# Substitutions in a nanobody against a Rhodococcus cupin

A loop tryptophan, with its broad indole ring, stands out on the surface studied here. It belongs to the target, a cupin domain-containing protein from an unclassified Rhodococcus.

Target sequence: MKIVRSSIKTVKGPQEWFTGDVYMDAVAAAPPPSRVSANMVHFMPGARTHWHRHSLGQTVFVTEGVGLCQRRGGPVEVIRPGDRVLFEADEEHWHGASPDRLMVHLAINEGDDNHDAVQWLTPVSDDEYAAAGSAE

Starting nanobody binder: QVQLQESGGGLVQPGGSLRLSCAASGTNVKHNDLGWYRQAPGKERELVASINFFGLTTYAESVEGRFTISRDNVKNTLYLQMNSLKPEDTAMYYCRDNIKHSWGQGTQVTVSS

Computed backbone of the complex, before any changes:
């Protein structure tokens, strides 16, 4: 049993992965043979991931605020605390905060045989995001 | 283009130490997900040690307490300090950028009796 105390450092997410201000706290980095990792991700209003995919899928559990998510070719969905989003293997998607509210979620990822969990794609443009923000 | 160049391998006796280096270009070792992997003849490639975006490290059970992964952000170099080496550690060792999915060419470590 190992307890990691809450005094860990928050790290700002890089512009290669995010648009806007995003901050991340590590939760888990399981040693081999496990390939599980988990992070708390804090999106400031208007901030979001780039389009991306996970070869073994991703689970997102919303803990605070109001979020948005979308799969490629699908509608924008509003997500709220207690919601869990199950992105399927290789499903291109993005997620982030709404324009007026922050959003915080736990992200749970699994790495493949090469310990690869994610492939980052293009940014979500302001026009794509604004269309998402007007969705009901 | 990401380029990763390993060095520091060689022949060493059991109980000895080696320090592997991985010089990176086209990518940064700071705020990245990087790993050391190894492959012995006739075996599958395995993760030995990793350091993630946050600087958290993980180790294979077989090397826990003997190996240490670290990075030097100024030299843009990833390291693997290997202590108390055993014949079972004999393998080709590879550096990898796990975000860009880029491999080095490897450096041989041989631990002979």
């Amino acid at each position: 049993m190992k307890i990691v105390r809450s005094s860990i450092k928050t790290v700002k997410g890089p512009q290669e992965w995010f648009t806007g201000d995003v901050y991340m706290d590590a939760v888990a980095a399981a040693p081999p043979p496990s390939r599980v990792s988990a992070n708390m991700v804090h999106f400031m209003p208007g901030a979001r991931t780039h389009w991306h995919r996970h070869s073994l899928g991703q689970t997102v559990f919303v803990t605070e605020g109001v979020g948005l998510c979308q799969r490629r070719g699908g509608p924008v969905e509003v997500i709220r605390p207690g919601d869990r989003v199950l992105f399927e293997a290789d499903e291109e998607h993005w997620h982030g905060a709404s324009p007026d509210r922050l959003m915080v979620h736990l992200a749970i990822n699994e790495g493949d045989d090469n310990h690869d969990a994610v492939q980052w794609l293009t940014p979500v443009s302001d026009d794509e995001y604004a269309a998402a923000g007007s969705a009901e | 283009q990401v380029q990763l160049q390993e060095s520091g391998g060689g022949l060493v006796q059991p109980g000895g130490s080696l320090r592997l280096s991985c010089a990176a270009s086209g990518t940064n070792v700071k705020h990245n997900d990087l790993g050391w992997y190894r492959q012995a003849p006739g075996k599958e490639r395995e993760l030995v040690a990793s350091i993630n975006f946050f600087g958290l490290t993980t180790y294979a059970e077989s090397v826990e307490g003997r190996f240490t992964i670290s990075r030097d952000n100024v030299k843009n170099t990833l390291y693997l300090q290997m202590n108390s080496l055993k014949p079972e550690d004999t393998a080709m060792y590879y550096c990898r950028d796990n975000i860009k999915h880029s491999w080095g060419q490897g450096t041989q470590v041989t631990v002979s009796s």

All structures and binding outcomes here are computer predictions, not measurements. Numbering is sequential along each chain and follows no antibody scheme. Each design is built on, and compared with, the template: the best design so far.

## L56P

Problem: Assess whether L56P, in the binder's CDR2 loop, damages binding.

Solution: It does; predicted binding suffers. Neither version can be placed reliably on the target, so contacts cannot explain the decline.

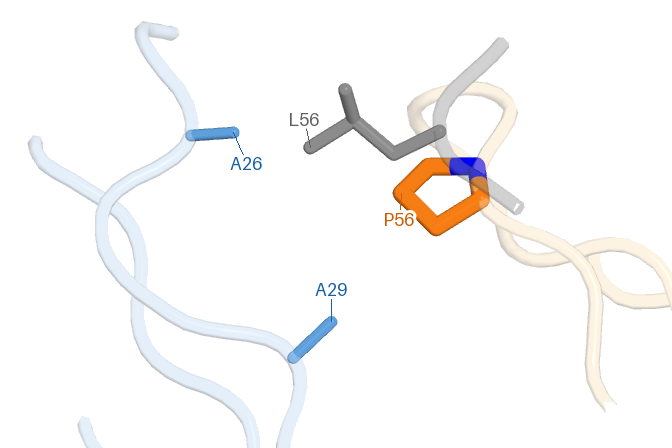
L56P near target Ala26 and Ala29, with the old side chain gray, the new one orange and target residues blue. Only one of the repeated predictions is pictured each time, with dashes for its possible hydrogen bonds; the description keeps to bonds found in a majority of the models.

## H101D

Problem: Judge the CDR3 variant H101D: does binding drop?

Solution: Yes, predicted binding drops. Aspartate adds negative charge, but with neither complex modelled confidently, the cause is unclear.

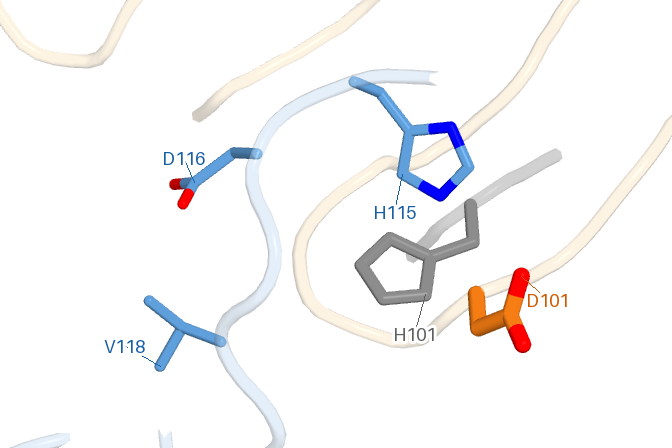
H101D with target His115, Asp116 and Val118.

## F53I+T58I

Problem: Characterise the binding outcome of F53I+T58I, both in CDR2.

Solution: Improved predicted binding, making this the template. A well-defined complex emerges: binder Ile53 rests against target Val11, Pro14, Trp17 and Met24, while binder Ile58 meets target Ala29, Pro31 and Pro32. Both patches are nonpolar and plausibly suit isoleucine, but this design cannot separate the two contributions.

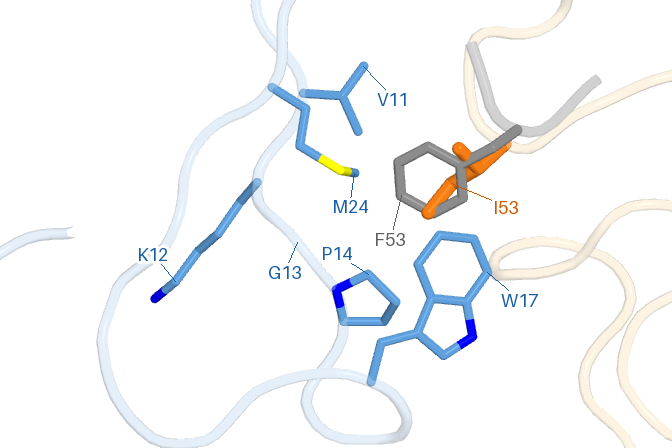
F53I with target Val11, Pro14, Trp17 and Met24.

## N98R

Problem: If we introduce N98R in CDR3, should we expect the binder to improve?

Solution: Yes, a large improvement is expected, and N98R joins the template. Asparagine only grazes target Asp116 and Val118. Arginine lies against target His115 and hydrogen-bonds to its backbone, probably anchoring CDR3 to that loop.

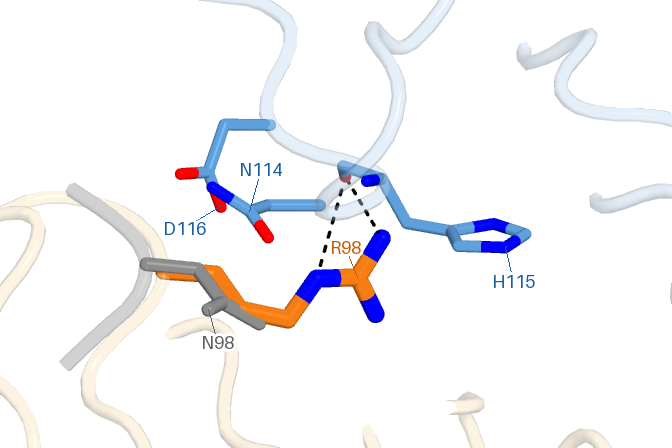
N98R with target Asn114, His115 and Asp116.

## R98S

Problem: Assess whether R98S damages binding.

Solution: It doesn't; predicted binding is about the same. Serine trades arginine's contacts with target His115 for a hydrogen bond to target Asp116, while binder Tyr37 picks up contact with that histidine. These gains may offset the loss. The template keeps Arg98.

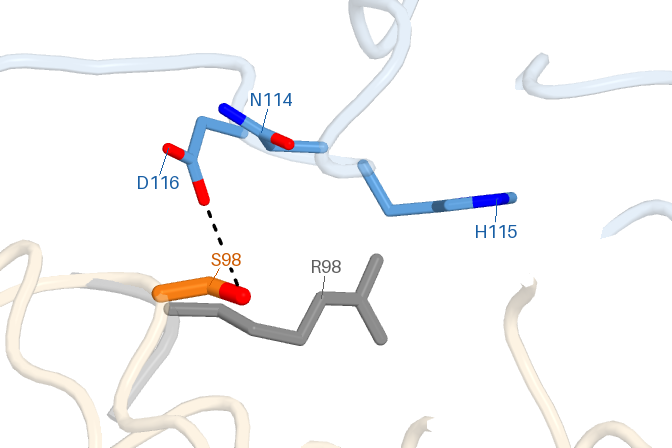
R98S with target Asn114, His115 and Asp116.

## F54I

Problem: Judge the CDR2 variant F54I: does binding drop?

Solution: Yes, predicted binding drops sharply. Phenylalanine spans target Val11, Met24, Asp25, Ala26 and Asn39, whereas isoleucine reaches only Val11. Binder Ile53 also loses target Val11 and Met24, and binder Ile58 loses target Pro31. New contacts, from binder Leu47 to target Pro32 and binder Arg96 to target Asn114, do not compensate. The flat ring seems to seat CDR2 as a whole.

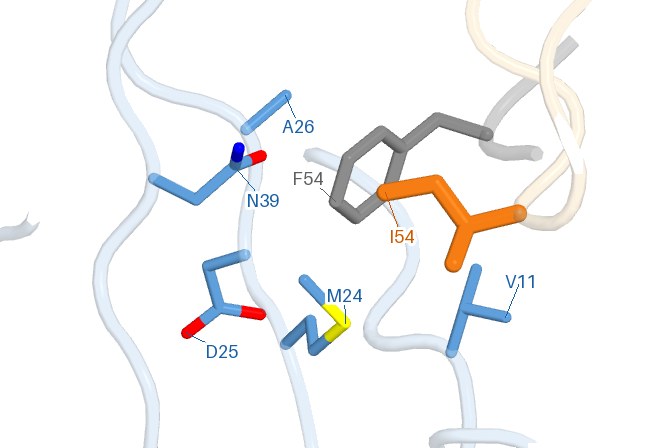
F54I with target Val11, Met24, Asp25, Ala26 and Asn39.

## H101L

Problem: Characterise the binding outcome of H101L in CDR3.

Solution: Impaired predicted binding. Histidine touches target Asp116 and Gln119 and hydrogen-bonds to the backbone of target Val118. Leucine keeps only the aspartate contact, and its side chain cannot hydrogen-bond, which likely makes it a poorer partner for this polar stretch.

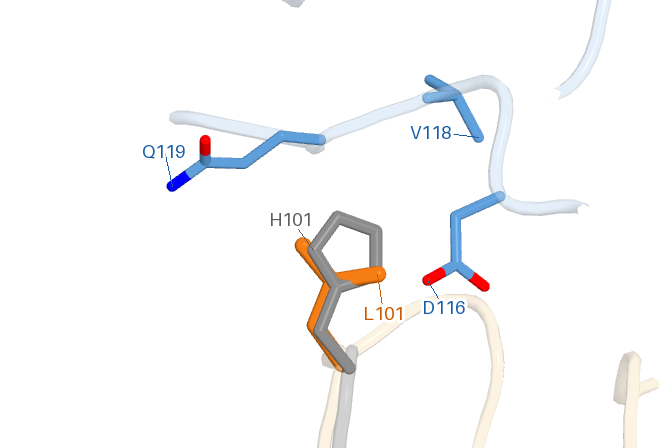
H101L with target Asp116, Val118 and Gln119.

## F54P+H101Y

Problem: If we introduce F54P+H101Y, changing CDR2 and CDR3, should we expect improvement?

Solution: No, expect a steep decline. No reliable complex remains. Proline removes the broad ring of binder Phe54, and tyrosine may not reproduce histidine's bond to target Val118. Either or both could be responsible.

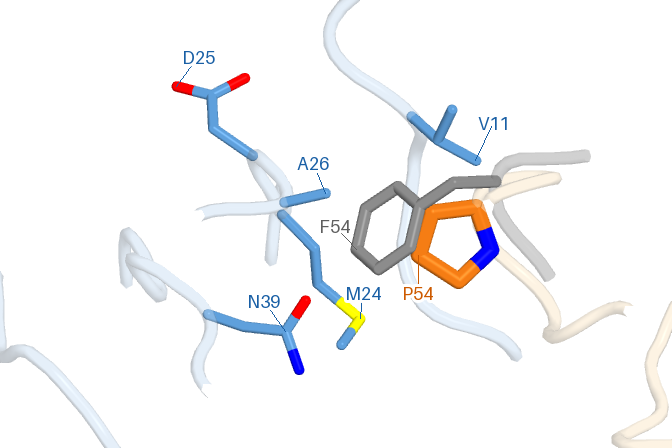
F54P with target Val11, Met24, Asp25, Ala26 and Asn39.

## N52Q+F54R

Problem: Assess whether N52Q+F54R, both in CDR2, damages binding.

Solution: It does; predicted binding suffers badly, and the binder's placement becomes uncertain. In the template, binder Asn52 only brushes target Ala29. Putting a charge where phenylalanine meets target Val11 and Met24 is the likelier cause, though that substitution is not isolated.

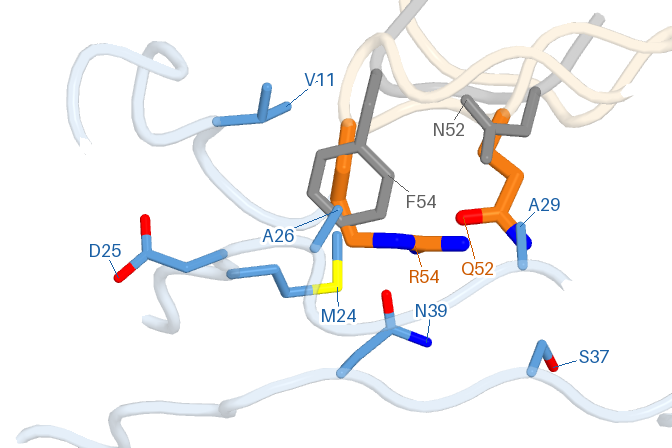
N52Q+F54R with target Val11, Met24, Ala26, Ala29 and Asn39.

## R96Y+R98N

Problem: Judge the CDR3 variant R96Y+R98N: does binding drop?

Solution: Yes, predicted binding drops greatly, leaving no dependable docking arrangement. The pair removes binder Arg96, which forms a salt bridge with target Asp116, and binder Arg98, which bonds to target His115. Losing both plausibly releases this loop.

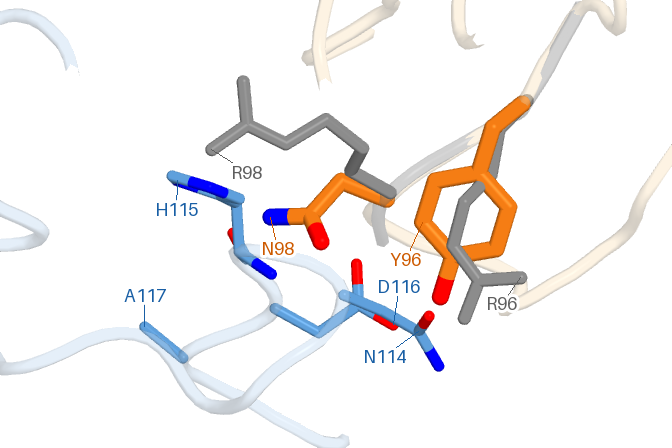
R96Y+R98N laid onto the template's pose, with target Asn114, His115 and Asp116.

## Y59F

Problem: Characterise the binding outcome of Y59F in CDR2.

Solution: Essentially unchanged predicted binding. Either ring merely skims target Pro31 and Pro32, so the hydroxyl appears to matter little. The template keeps Tyr59.

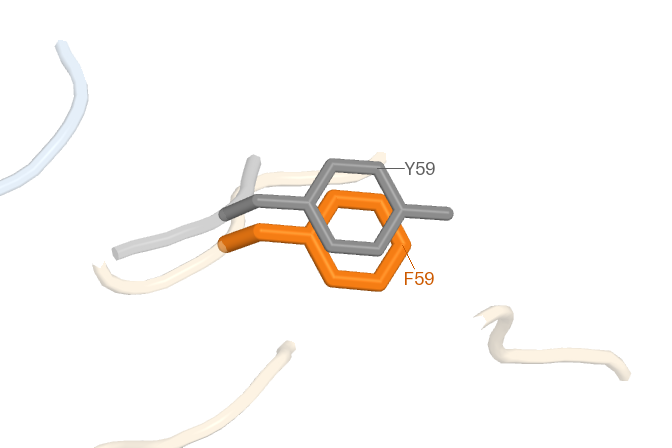
Y59F, with no target residue close enough to draw.

## R98Y

Problem: If we introduce R98Y in CDR3, should we expect improvement?

Solution: No, expect a decline. Tyrosine still leans on target His115 but lacks the backbone hydrogen bond, and binder Tyr37 loses its packing against target Asn114. Arginine and serine both hydrogen-bond to this loop, while the poorer asparagine and tyrosine do not, suggesting that the bond matters more than size or charge.

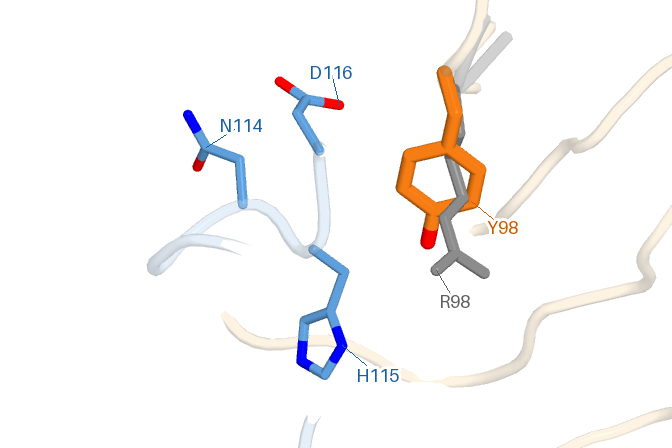
R98Y with target Asn114, His115 and Asp116.

## V29I

Problem: Assess whether V29I, in CDR1, damages binding.

Solution: It doesn't; predicted binding improves, and V29I enters the template. Neither side chain touches the target consistently. Binder Leu47 gains contact with target Pro32, hinting at an indirect effect that the contacts do not fully explain.

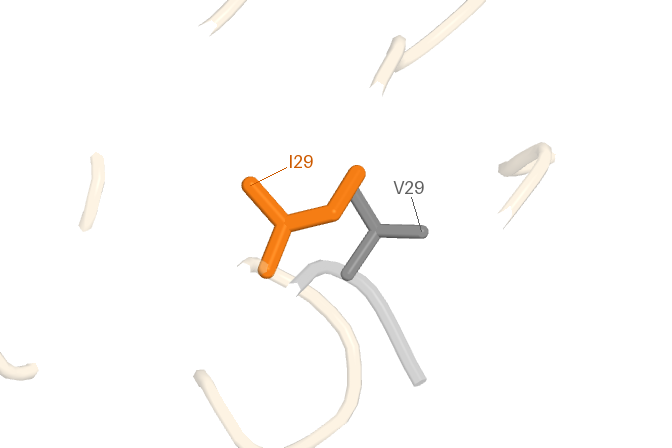
V29I, with no target residue close enough to draw.

## I58T

Problem: Judge the CDR2 reversion I58T: does binding drop?

Solution: No, predicted binding climbs, and the template adopts it. Threonine meets target Ala29 and Pro31 just as isoleucine does, so contacts leave the gain unexplained. This hints that F53I is the useful half of F53I+T58I, although the background now differs.

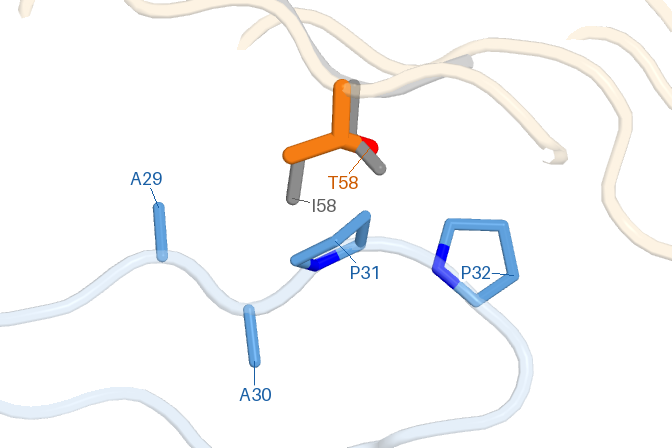
I58T with target Ala29, Ala30, Pro31 and Pro32.

## Y59M+R96K

Problem: Characterise the binding outcome of Y59M+R96K, in CDR2 and CDR3.

Solution: Severely impaired predicted binding. Methionine, like tyrosine, only skims target Pro31 and Pro32. Lysine keeps the salt bridge to target Asp116 but loses arginine's contact with target Asn114. Binder Arg98 gains a bridge to the same aspartate, while binder His101 loses target Gln119. Arginine's shape may matter at position 96 beyond its charge, but neither substitution is tested alone.

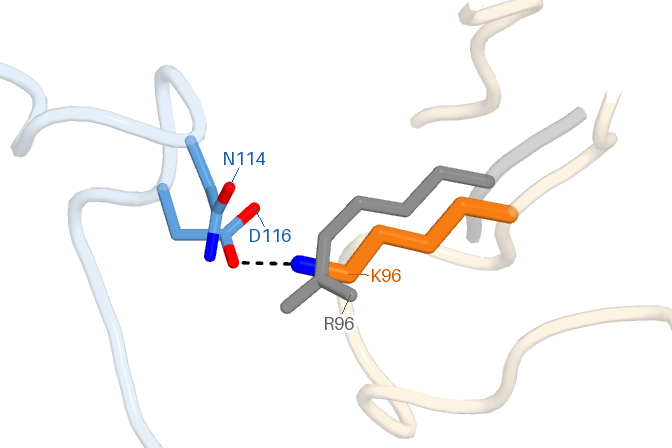
R96K with target Asn114 and Asp116.

## The resulting design

The best design is V29I+F53I+N98R, with a confidently modelled interface and far better predicted binding than the start.

Final sequence: QVQLQESGGGLVQPGGSLRLSCAASGTNIKHNDLGWYRQAPGKERELVASINIFGLTTYAESVEGRFTISRDNVKNTLYLQMNSLKPEDTAMYYCRDRIKHSWGQGTQVTVSS

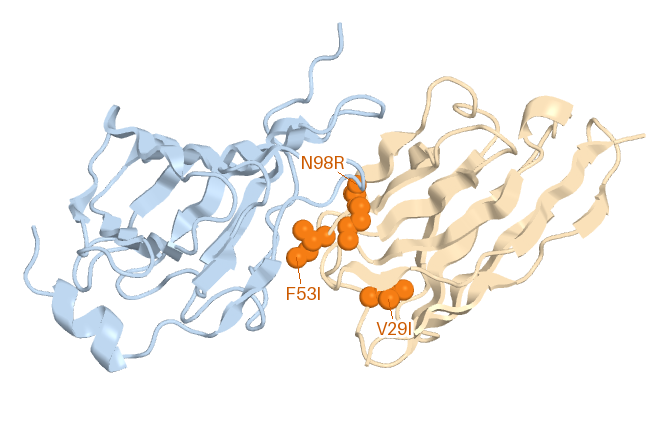
The final complex, with the target pale blue, the binder pale orange and side chains that differ from the start as orange spheres.

## What this target wants

The predictions favor a nonpolar grip from CDR2: aliphatic Ile53 against target Val11, Pro14, Trp17 and Met24, and aromatic Phe54 across the neighboring strands. They also prefer threonine to isoleucine at binder position 58, and isoleucine to valine at 29.

From CDR3, they favor polar partners. Binder Arg96 pairs with target Asp116, binder Arg98 or Ser98 hydrogen-bonds to the same loop, and binder His101 bonds to the backbone of target Val118. The binder's framework residues Tyr37, Leu47 and Trp103 add contacts around target Asn114 and His115.

The predictions argue against giving up the binder's ring at 54, and against proline at 56, asparagine or tyrosine at 98, and leucine or aspartate at 101. Replacing binder Arg96, even with lysine, also looks risky, though that evidence comes only from paired substitutions.